The binder covers a mostly helical surface of an MBL fold metallo-hydrolase from Streptomyces, where hydrophobic side chains lie among charged ones and beside neighbouring strands.

Target sequence: MAVRLTLVSGERTGMVSLWESGAASLLFIDTGTEHTWQDDLVLTSEHDLPRILVPLVKLVEAAADGR

Starting antibody Fv: VH: EVQLVESGGGLVQPGGSLRLSCAASGFTLSSFNMNWVRQAPGKGLEWVGEIFSIIFSYTTHYAESVKGRFTISRDDSKNSLYLQMNSLKTEDTAVYYCARDHGSGPGASEDEYRTAPWGQGTTVTVSS VL: DIVMTQTPLSLSVTPGQPASISCKSSQSLLKSIGTNFLNWVLQKPGQSPQRLIYEASNRASGVPDRFSGSGSGTDFTLKISRVEAEDVGVYYCMQGYYGGTFGQGTKLEIK

Here is the predicted structure of the unmutated complex.
Amino acid sequence: MAVRLTLVSGERTGMVSLWESGAASLLFIDTGTEHTWQDDLVLTSEHDLPRILVPLVKLVEAAADGR
Amino acid sequence: EVQLVESGGGLVQPGGSLRLSCAASGFTLSSFNMNWVRQAPGKGLEWVGEIFSIIFSYTTHYAESVKGRFTISRDDSKNSLYLQMNSLKTEDTAVYYCARDHGSGPGASEDEYRTAPWGQGTTVTVSS
Amino acid sequence: DIVMTQTPLSLSVTPGQPASISCKSSQSLLKSIGTNFLNWVLQKPGQSPQRLIYEASNRASGVPDRFSGSGSGTDFTLKISRVEAEDVGVYYCMQGYYGGTFGQGTKLEIK
Repeated sequence: MAVRLTLVSGERTGMVSLWESGAASLLFIDTGTEHTWQDDLVLTSEHDLPRILVPLVKLVEAAADGR
Repeated sequence: EVQLVESGGGLVQPGGSLRLSCAASGFTLSSFNMNWVRQAPGKGLEWVGEIFSIIFSYTTHYAESVKGRFTISRDDSKNSLYLQMNSLKTEDTAVYYCARDHGSGPGASEDEYRTAPWGQGTTVTVSS
Repeated sequence: DIVMTQTPLSLSVTPGQPASISCKSSQSLLKSIGTNFLNWVLQKPGQSPQRLIYEASNRASGVPDRFSGSGSGTDFTLKISRVEAEDVGVYYCMQGYYGGTFGQGTKLEIK
């Protein structure tokens, strides 16, 4: 069972998938620069999620102004 | 104690190169977004560039005025951040600061994000 | 690029009186998760900069409660309820949304 959050801004997409186990996956796609990466991590509590979301939003939505 | 210490500043001729260092202690550098900020003599603060934490693949961004000339990198084994400055211009003369931003990687916590330390700065002078 | 405009650029205040600094951004700094990416930074004479306010209204660690930030979207305000001599310096707003564009700075002096 997984919960997924997807952020889209212009040519950038960021995605966080979270499982009940605490496993999480981050995916980033920028079609404008053709830069894509994915990372896997383990969250130790639900309170860790906001610490990931703030910089993810910054990364995904920052490109809207620069292009 | 959480500290950032910049070093590597000095006098360099236009067109030259210089590498600045930012040594972190008291926290895991790779778990935080980090910024380079500069201040020309008698002027305001100017953002130079950023590097995201390890969980965002150390993605970097640069101000247009330095893009293509400056490169941010890190060495996790030394808990240090670097600013490689190439093709230096007189306009690059400034005090350079490194500053910690949002923490999201391993070992970061909300309290560490709230402290937002800055280094003492290192001076770069680009002059003939 | 996001342009950050501060007013006033200079402010002279009698100790104990309030002060207010305005910052306007050329684009909204409010993001999809309800967070405003706006910081306030103070540089005291001869010192390195220090963060005062993050996410528009949250005080950084160790910042006195006489400092408060407000606003959303494109219009932001920093208020000092009672100015003290130690508050002298240059105040910058900074957008943290795309890189880190700073406003021009507001120099606060004691009258």

Binder residues are marked HC (heavy chain) or LC (light chain), unmarked residues are the target's, and numbering is sequential along each chain. All structures and outcomes are predicted rather than measured, so real binding may differ.

At the start, CDR-H2 rests on Leu26, Trp37 and the helix around Pro55. CDR-L1 covers Val54 and Val57, CDR-H3 reaches Arg51, and CDR-L3 meets Glu61. HC Glu50 and HC Asp101 form salt bridges with Lys58. Each round makes one change to the parent sequence, the best design so far.

How would you summarise the effect of HC p.Phe56Asp on binding?

Result: Reduced binding is predicted. In CDR-H2, HC Phe56 nestles among Leu26, Trp37, Ile52, Pro55 and Leu56. The variant cannot be placed reliably, plausibly because burying a carboxylate in this hydrophobic patch is costly.

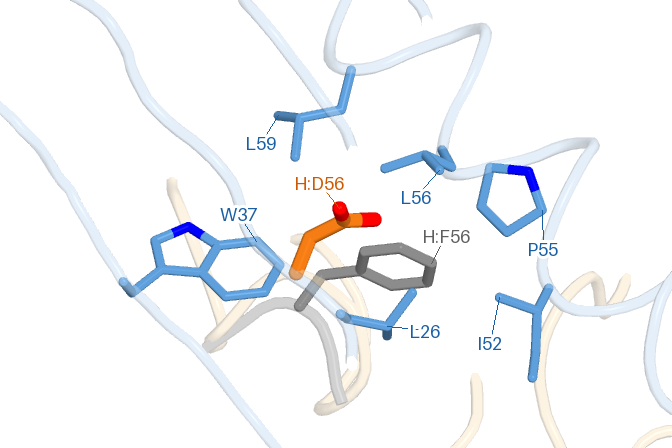
HC p.Phe56Asp is overlaid on the parent pose, with the old side chain gray, the new one orange and target residues, including Leu26, Trp37 and Pro55, blue. Each close-up shows one of several predicted models, with close polar atoms joined by dashes; the text follows the consensus of the predictions, so the two can differ.

Does LC p.Ile33Lys bring about stronger binding than the parent sequence shows?

Result: No, predicted binding weakens. LC Ile33 in CDR-L1 lies against Leu53, Val54 and Val57. Lysine leaves the pose uncertain, and these nonpolar side chains probably offer its charge no partner.

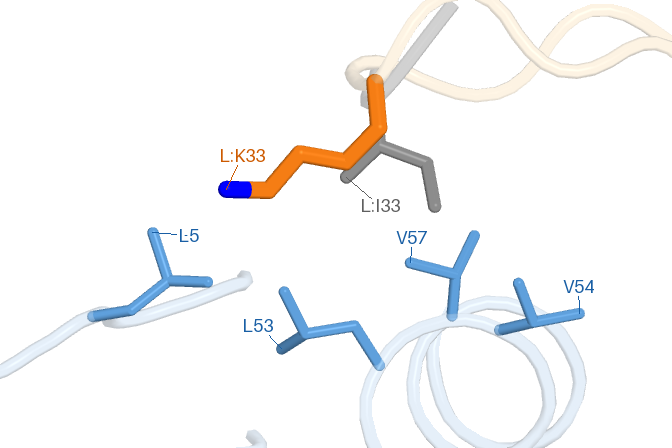
LC p.Ile33Lys is overlaid on the parent pose beside Leu53, Val54 and Val57.

Does HC p.Ser104Tyr help or hurt?

Result: It hurts predicted binding. HC Ser104 in CDR-H3 only grazes Arg51, Ile52 and Pro55. No dependable pose emerges with tyrosine, whose ring may crowd the loop against the helix.

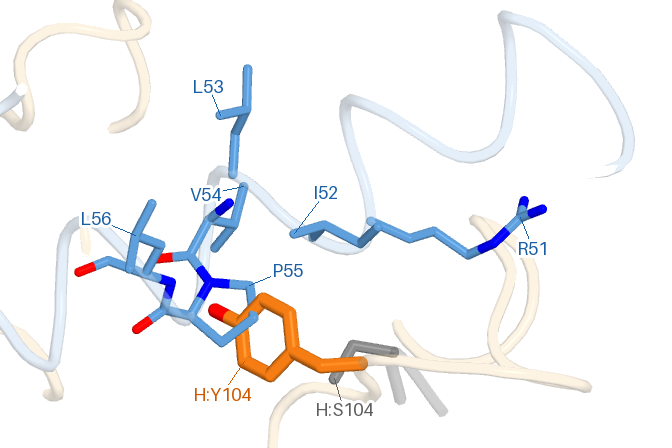
HC p.Ser104Tyr is overlaid on the parent pose near Arg51, Ile52 and Pro55.

Would HC p.Phe56Trp make binding weaker or stronger?

Result: Weaker, according to the prediction. Tryptophan preserves aromatic character, yet the variant has no settled placement. The space that phenylalanine fills between Trp37 and the helix may not accept a larger ring system.

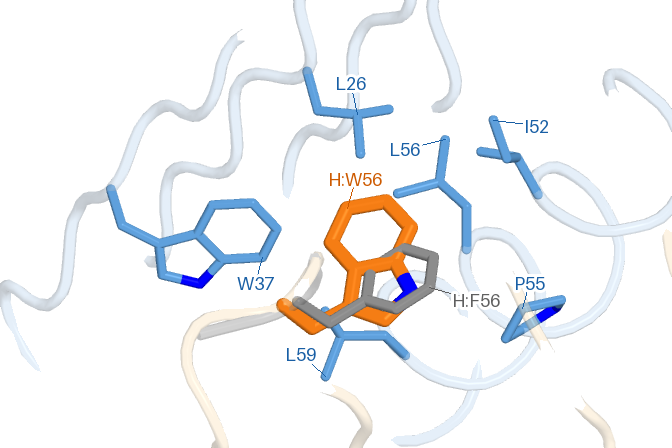
HC p.Phe56Trp is overlaid on the parent pose among Trp37, Ile52 and Leu56.

Would the HC p.Ile55Leu variant be preferred over the parent sequence?

Result: No, the parent sequence is expected to bind better. HC Ile55 in CDR-H2 touches Leu26 and Ile52, whereas leucine's contacts are uncertain. Since size and hydrophobicity are similar, the different branching may be responsible.

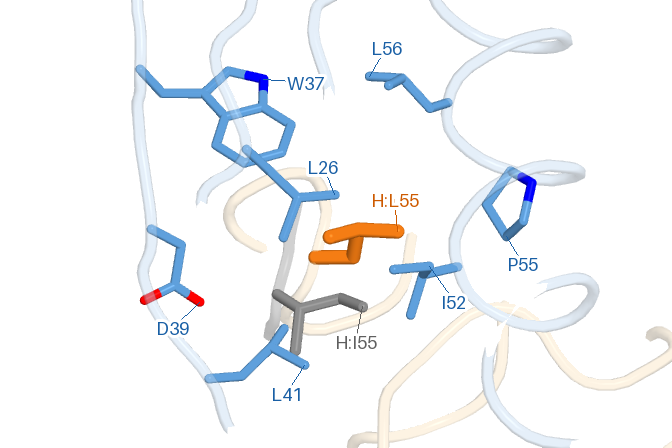
HC p.Ile55Leu is shown with Leu26, Trp37, Leu41 and Ile52.

What consequence does HC p.Ile54Glu have for binding?

Result: Modelled binding becomes weaker. HC Ile54 in CDR-H2 just brushes Asp39, on a target strand. Glutamate could repel that aspartate, although without a reliable pose this remains an inference.

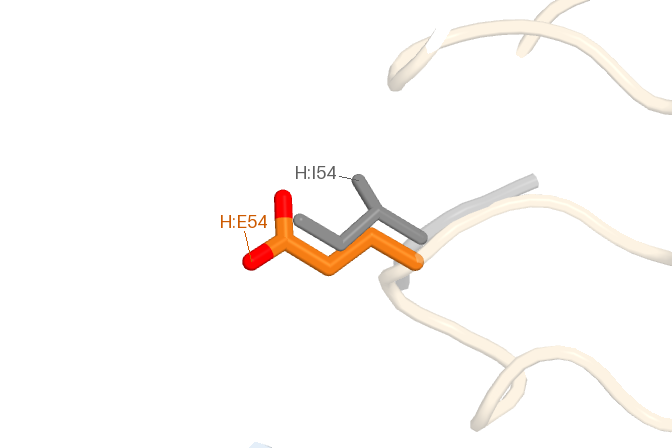
HC p.Ile54Glu is overlaid on the parent pose, with no target residue close enough to draw.

How would you summarise the effect of HC p.Ser109Asp?

Result: Reduced binding is expected. HC Ser109 in CDR-H3 makes marginal contact with Arg51. An acid might seem a natural partner for arginine, but the variant has no trustworthy pose, and the contacts do not explain the loss.

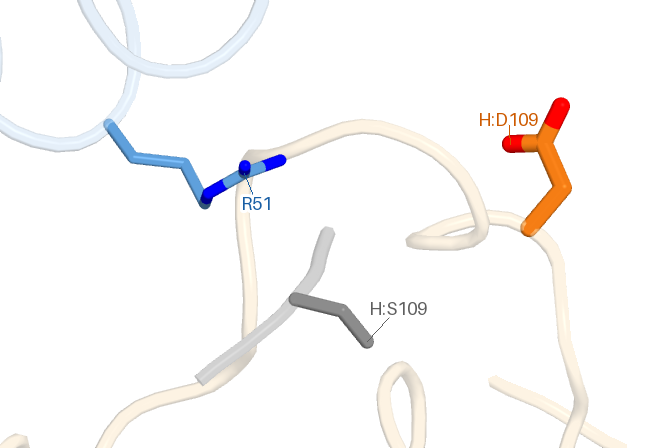
HC p.Ser109Asp is overlaid on the parent pose near Arg51.

Does HC p.Phe56Ile bring about stronger binding?

Result: No, computed binding weakens. The ring's contacts with Leu26, Trp37 and the helix give way to an uncertain pose. Taken with aspartate and tryptophan, isoleucine suggests that this site needs phenylalanine's size and flat shape as well as its hydrophobicity.

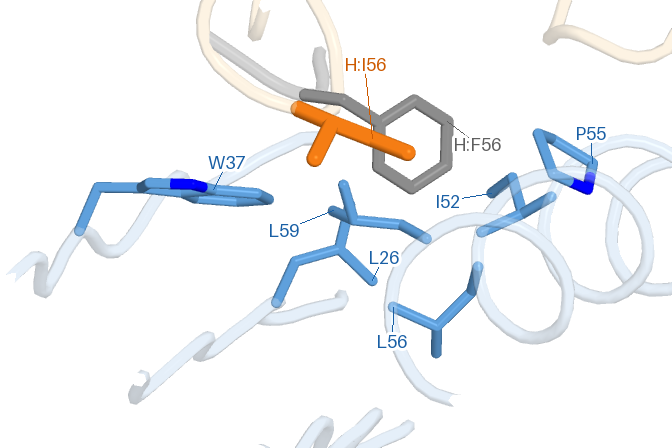
HC p.Phe56Ile is overlaid on the parent pose among Leu26, Trp37 and Leu56.

Does LC p.Gly96Asp help or hurt?

Result: It helps predicted binding and is carried forward. In CDR-L3, the backbone of LC Gly96 hydrogen-bonds to Lys58. Aspartate only skims that lysine here, though a nearby negative charge may suit it. Elsewhere, HC Phe56 gains Leu59, and LC Lys31 and LC Ser32 add hydrogen bonds with Glu61, while HC Ile55 loosens from Leu26 and HC His102 from Pro55. The benefit may therefore come partly from a resettling of the interface.

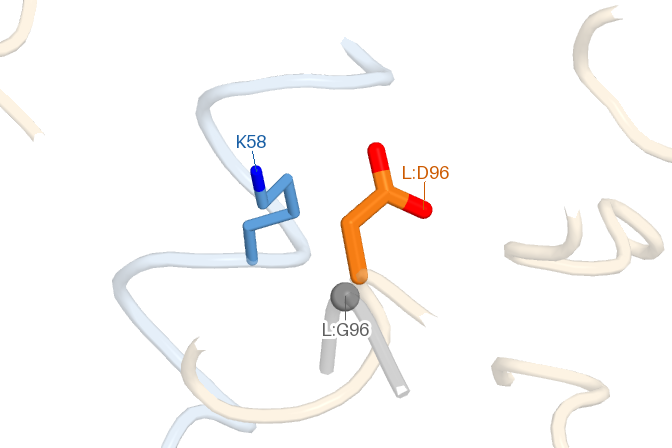
LC p.Gly96Asp is shown beside Lys58.

Would HC p.Ile55Tyr make binding weaker or stronger than in this new parent sequence?

Result: Far weaker, in the prediction. HC Ile55 now sits loosely near Leu26, Trp37, Asp39, Leu41 and Ile52. The tyrosine variant cannot be positioned with confidence, suggesting that light contact need not mean room for a bulky ring.

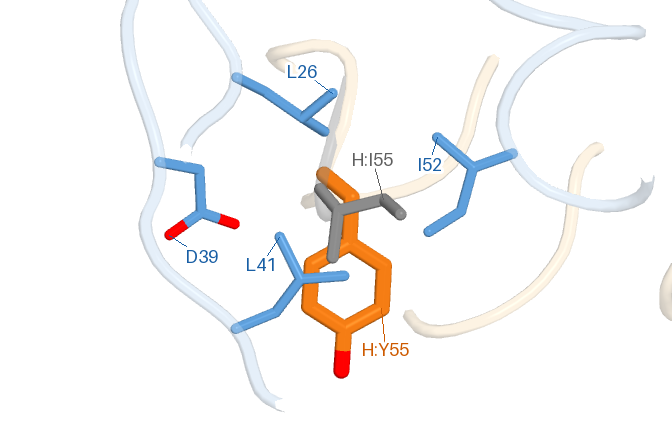
HC p.Ile55Tyr is overlaid on the parent pose near Leu26, Asp39, Leu41 and Ile52.

Would the HC p.Ser104Gly variant be preferred for engaging the target?

Result: No; it is predicted to bind about as well as the parent sequence, which stays. HC Ser104 by now rests on Pro55. Glycine gives that up and scarcely reaches Arg51, but a new contact between HC Pro106 and Asp48 may compensate.

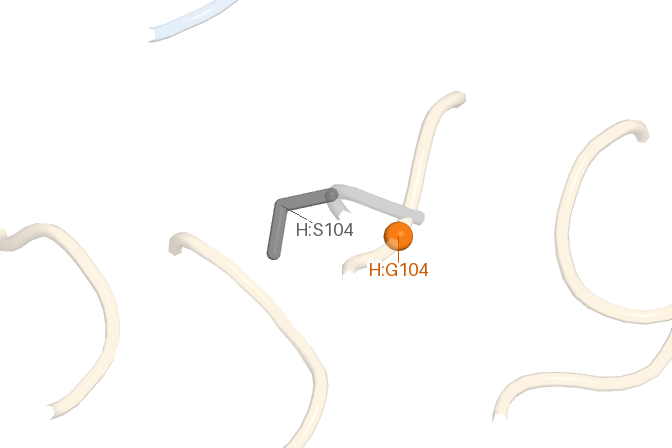
HC p.Ser104Gly is shown with the old binder laid onto the new pose and no target residue close enough to draw.

What consequence does HC p.Ser57Ile have for binding?

Result: Predicted binding becomes much weaker. HC Ser57 in CDR-H2 sits against Trp37, and isoleucine yields no convincing pose. A larger, branched side chain may not fit there, or may disturb neighbouring HC Phe56.

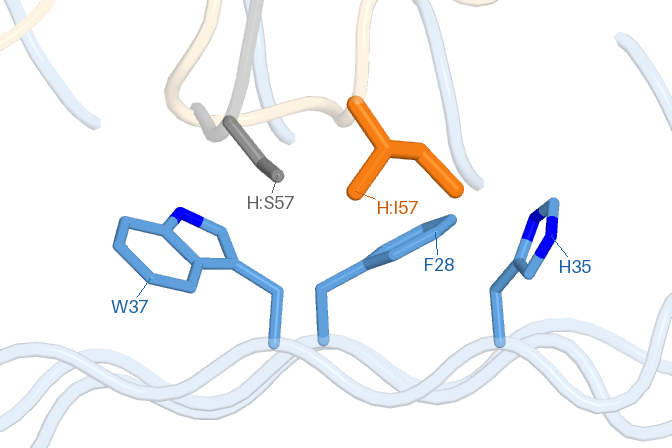
HC p.Ser57Ile is shown with Phe28, His35 and Trp37.

How would you summarise the effect of LC p.Lys31Ser?

Result: Enhanced binding is predicted, and the change is kept. LC Lys31 in CDR-L1 contacts Val57 and Glu61 and hydrogen-bonds to the latter's backbone. Serine retains only Val57, but HC His61 now meets Ala64, HC Pro106 meets Val42, and LC Thr35 meets Val54. Removing a long, positive side chain near Lys58 may let both chains settle more closely.

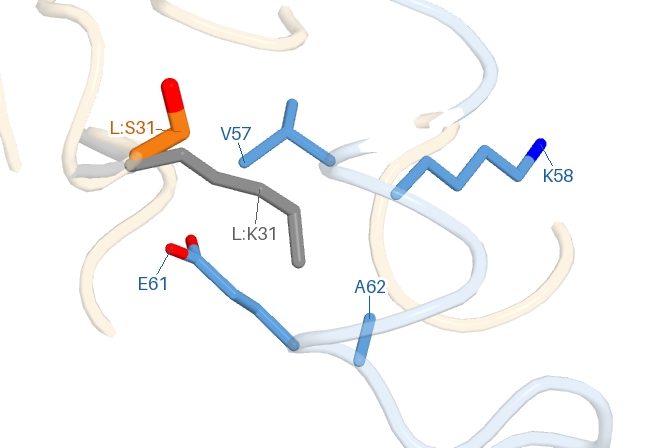
LC p.Lys31Ser is shown with Val57, Lys58, Glu61 and Ala62.

Does HC p.Ile54Lys bring about stronger binding?

Result: Yes, stronger binding is computed, and the change joins the parent sequence. HC Ile54 has no steady target contact at this stage, whereas lysine forms a salt bridge with Asp39. Charge complementarity would explain both this gain and the earlier loss with glutamate.

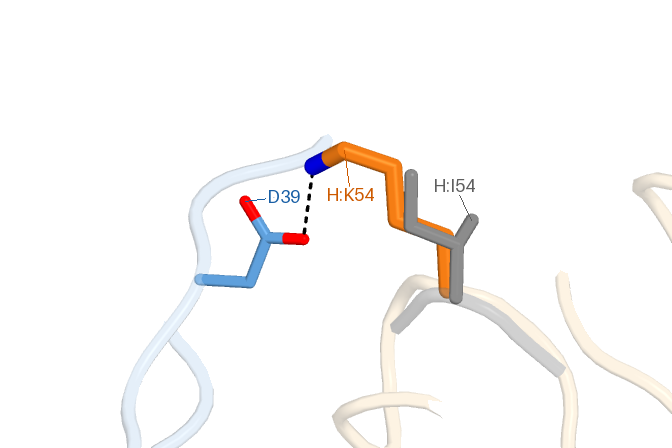
HC p.Ile54Lys is shown beside Asp39.

Does LC p.Tyr97Leu help or hurt?

Result: It hurts modelled binding. LC Tyr97 in CDR-L3 spans Lys58, Glu61 and Ala62 and hydrogen-bonds to Glu61. Leucine, lacking the ring and hydroxyl, keeps only Lys58. The HC Lys54 salt bridge also disappears, as do the contacts of LC Ser31 with Val57 and LC Thr35 with Val54, so tyrosine may steady the wider interface.

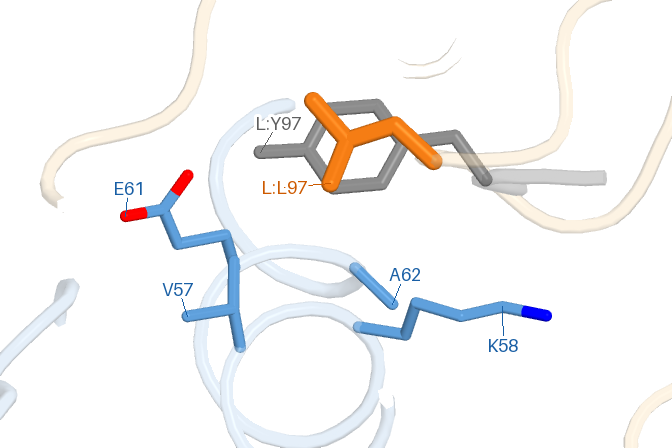
LC p.Tyr97Leu is shown with Val57, Lys58, Glu61 and Ala62.

Would LC p.Ile33Phe make binding weaker or stronger?

Result: Probably neither; predicted binding is roughly equal, and isoleucine stays. Phenylalanine keeps Leu53 and Val57 and trades Val54 for Leu7, while LC Thr35 also loses Val54. Given the lysine result, hydrophobicity seems to matter more here than exact shape.

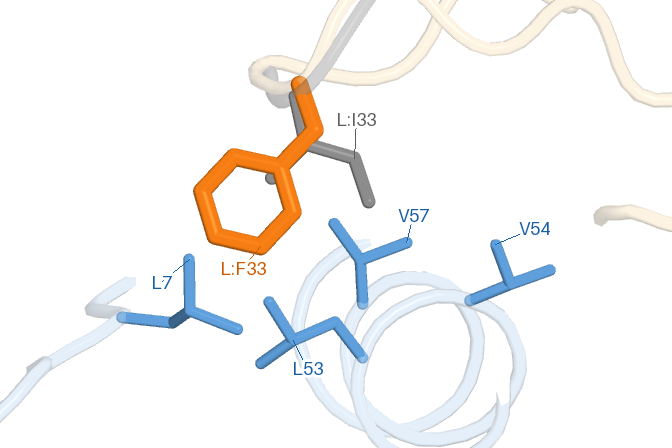
LC p.Ile33Phe is shown with Leu7, Leu53, Val54 and Val57.

Would the HC p.Ser109Met variant be preferred over the parent sequence?

Result: No; neither is expected to bind appreciably better, so serine remains. Both side chains merely graze Arg51, and methionine's extra length apparently finds nothing more to hold.

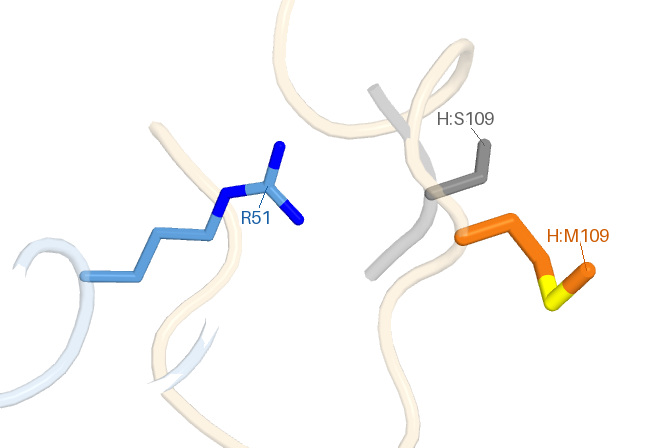
HC p.Ser109Met is shown near Arg51.

What consequence does HC p.Phe52Tyr have for binding?

Result: Essentially none is predicted, and the change is not kept. HC Phe52 in CDR-H2 lies across Pro55, Lys58 and Leu59. Tyrosine retains Pro55 and Leu59, suggesting that the shared ring does most of the work.

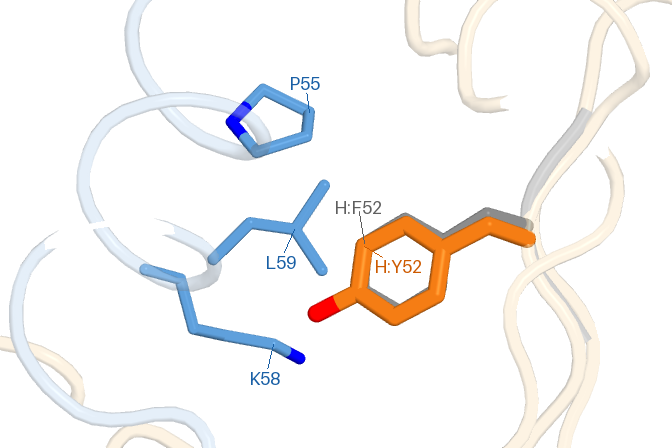
HC p.Phe52Tyr is shown with Pro55, Lys58 and Leu59.

The best design of the series combines LC p.Gly96Asp, LC p.Lys31Ser and HC p.Ile54Lys. It is predicted to bind far better than the start, with a confidently modelled interface.

Final sequence: VH: EVQLVESGGGLVQPGGSLRLSCAASGFTLSSFNMNWVRQAPGKGLEWVGEIFSKIFSYTTHYAESVKGRFTISRDDSKNSLYLQMNSLKTEDTAVYYCARDHGSGPGASEDEYRTAPWGQGTTVTVSS VL: DIVMTQTPLSLSVTPGQPASISCKSSQSLLSSIGTNFLNWVLQKPGQSPQRLIYEASNRASGVPDRFSGSGSGTDFTLKISRVEAEDVGVYYCMQDYYGGTFGQGTKLEIK

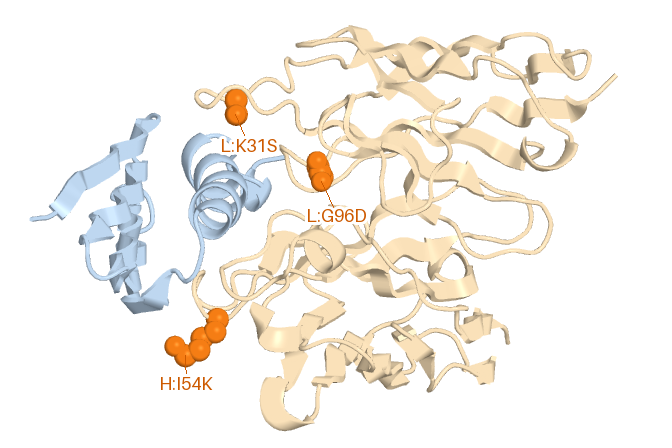
The whole final complex shows the target in pale blue, the binder in pale orange, and side chains that differ from the start as orange spheres.

Against this target, the predictions favor a closely fitted hydrophobic centre. That means phenylalanine at HC 56 between Leu26, Trp37 and the helix, an aromatic ring at HC 52 over Pro55 and Leu59, and a nonpolar side chain at LC 33 against Leu53 and Val57. LC Phe37, never varied, extends this cover along the helix.

Around that centre, they favor matched polar partners: lysine at HC 54 for Asp39, tyrosine at LC 97 for Glu61, a small serine at LC 31, and aspartate at LC 96, whose backbone hydrogen-bonds to Lys58 in the final model. The untested HC Glu50 and HC Glu110 form salt bridges there with Lys58 and Arg51, respectively.

The predictions disfavor charge in the hydrophobic sites at HC 56 and LC 33, acids at HC 54 and HC 109, and bulky replacements for HC Ser57 and HC Ser104. Even conservative hydrophobic swaps at HC Ile55 and HC Phe56 are expected to weaken binding.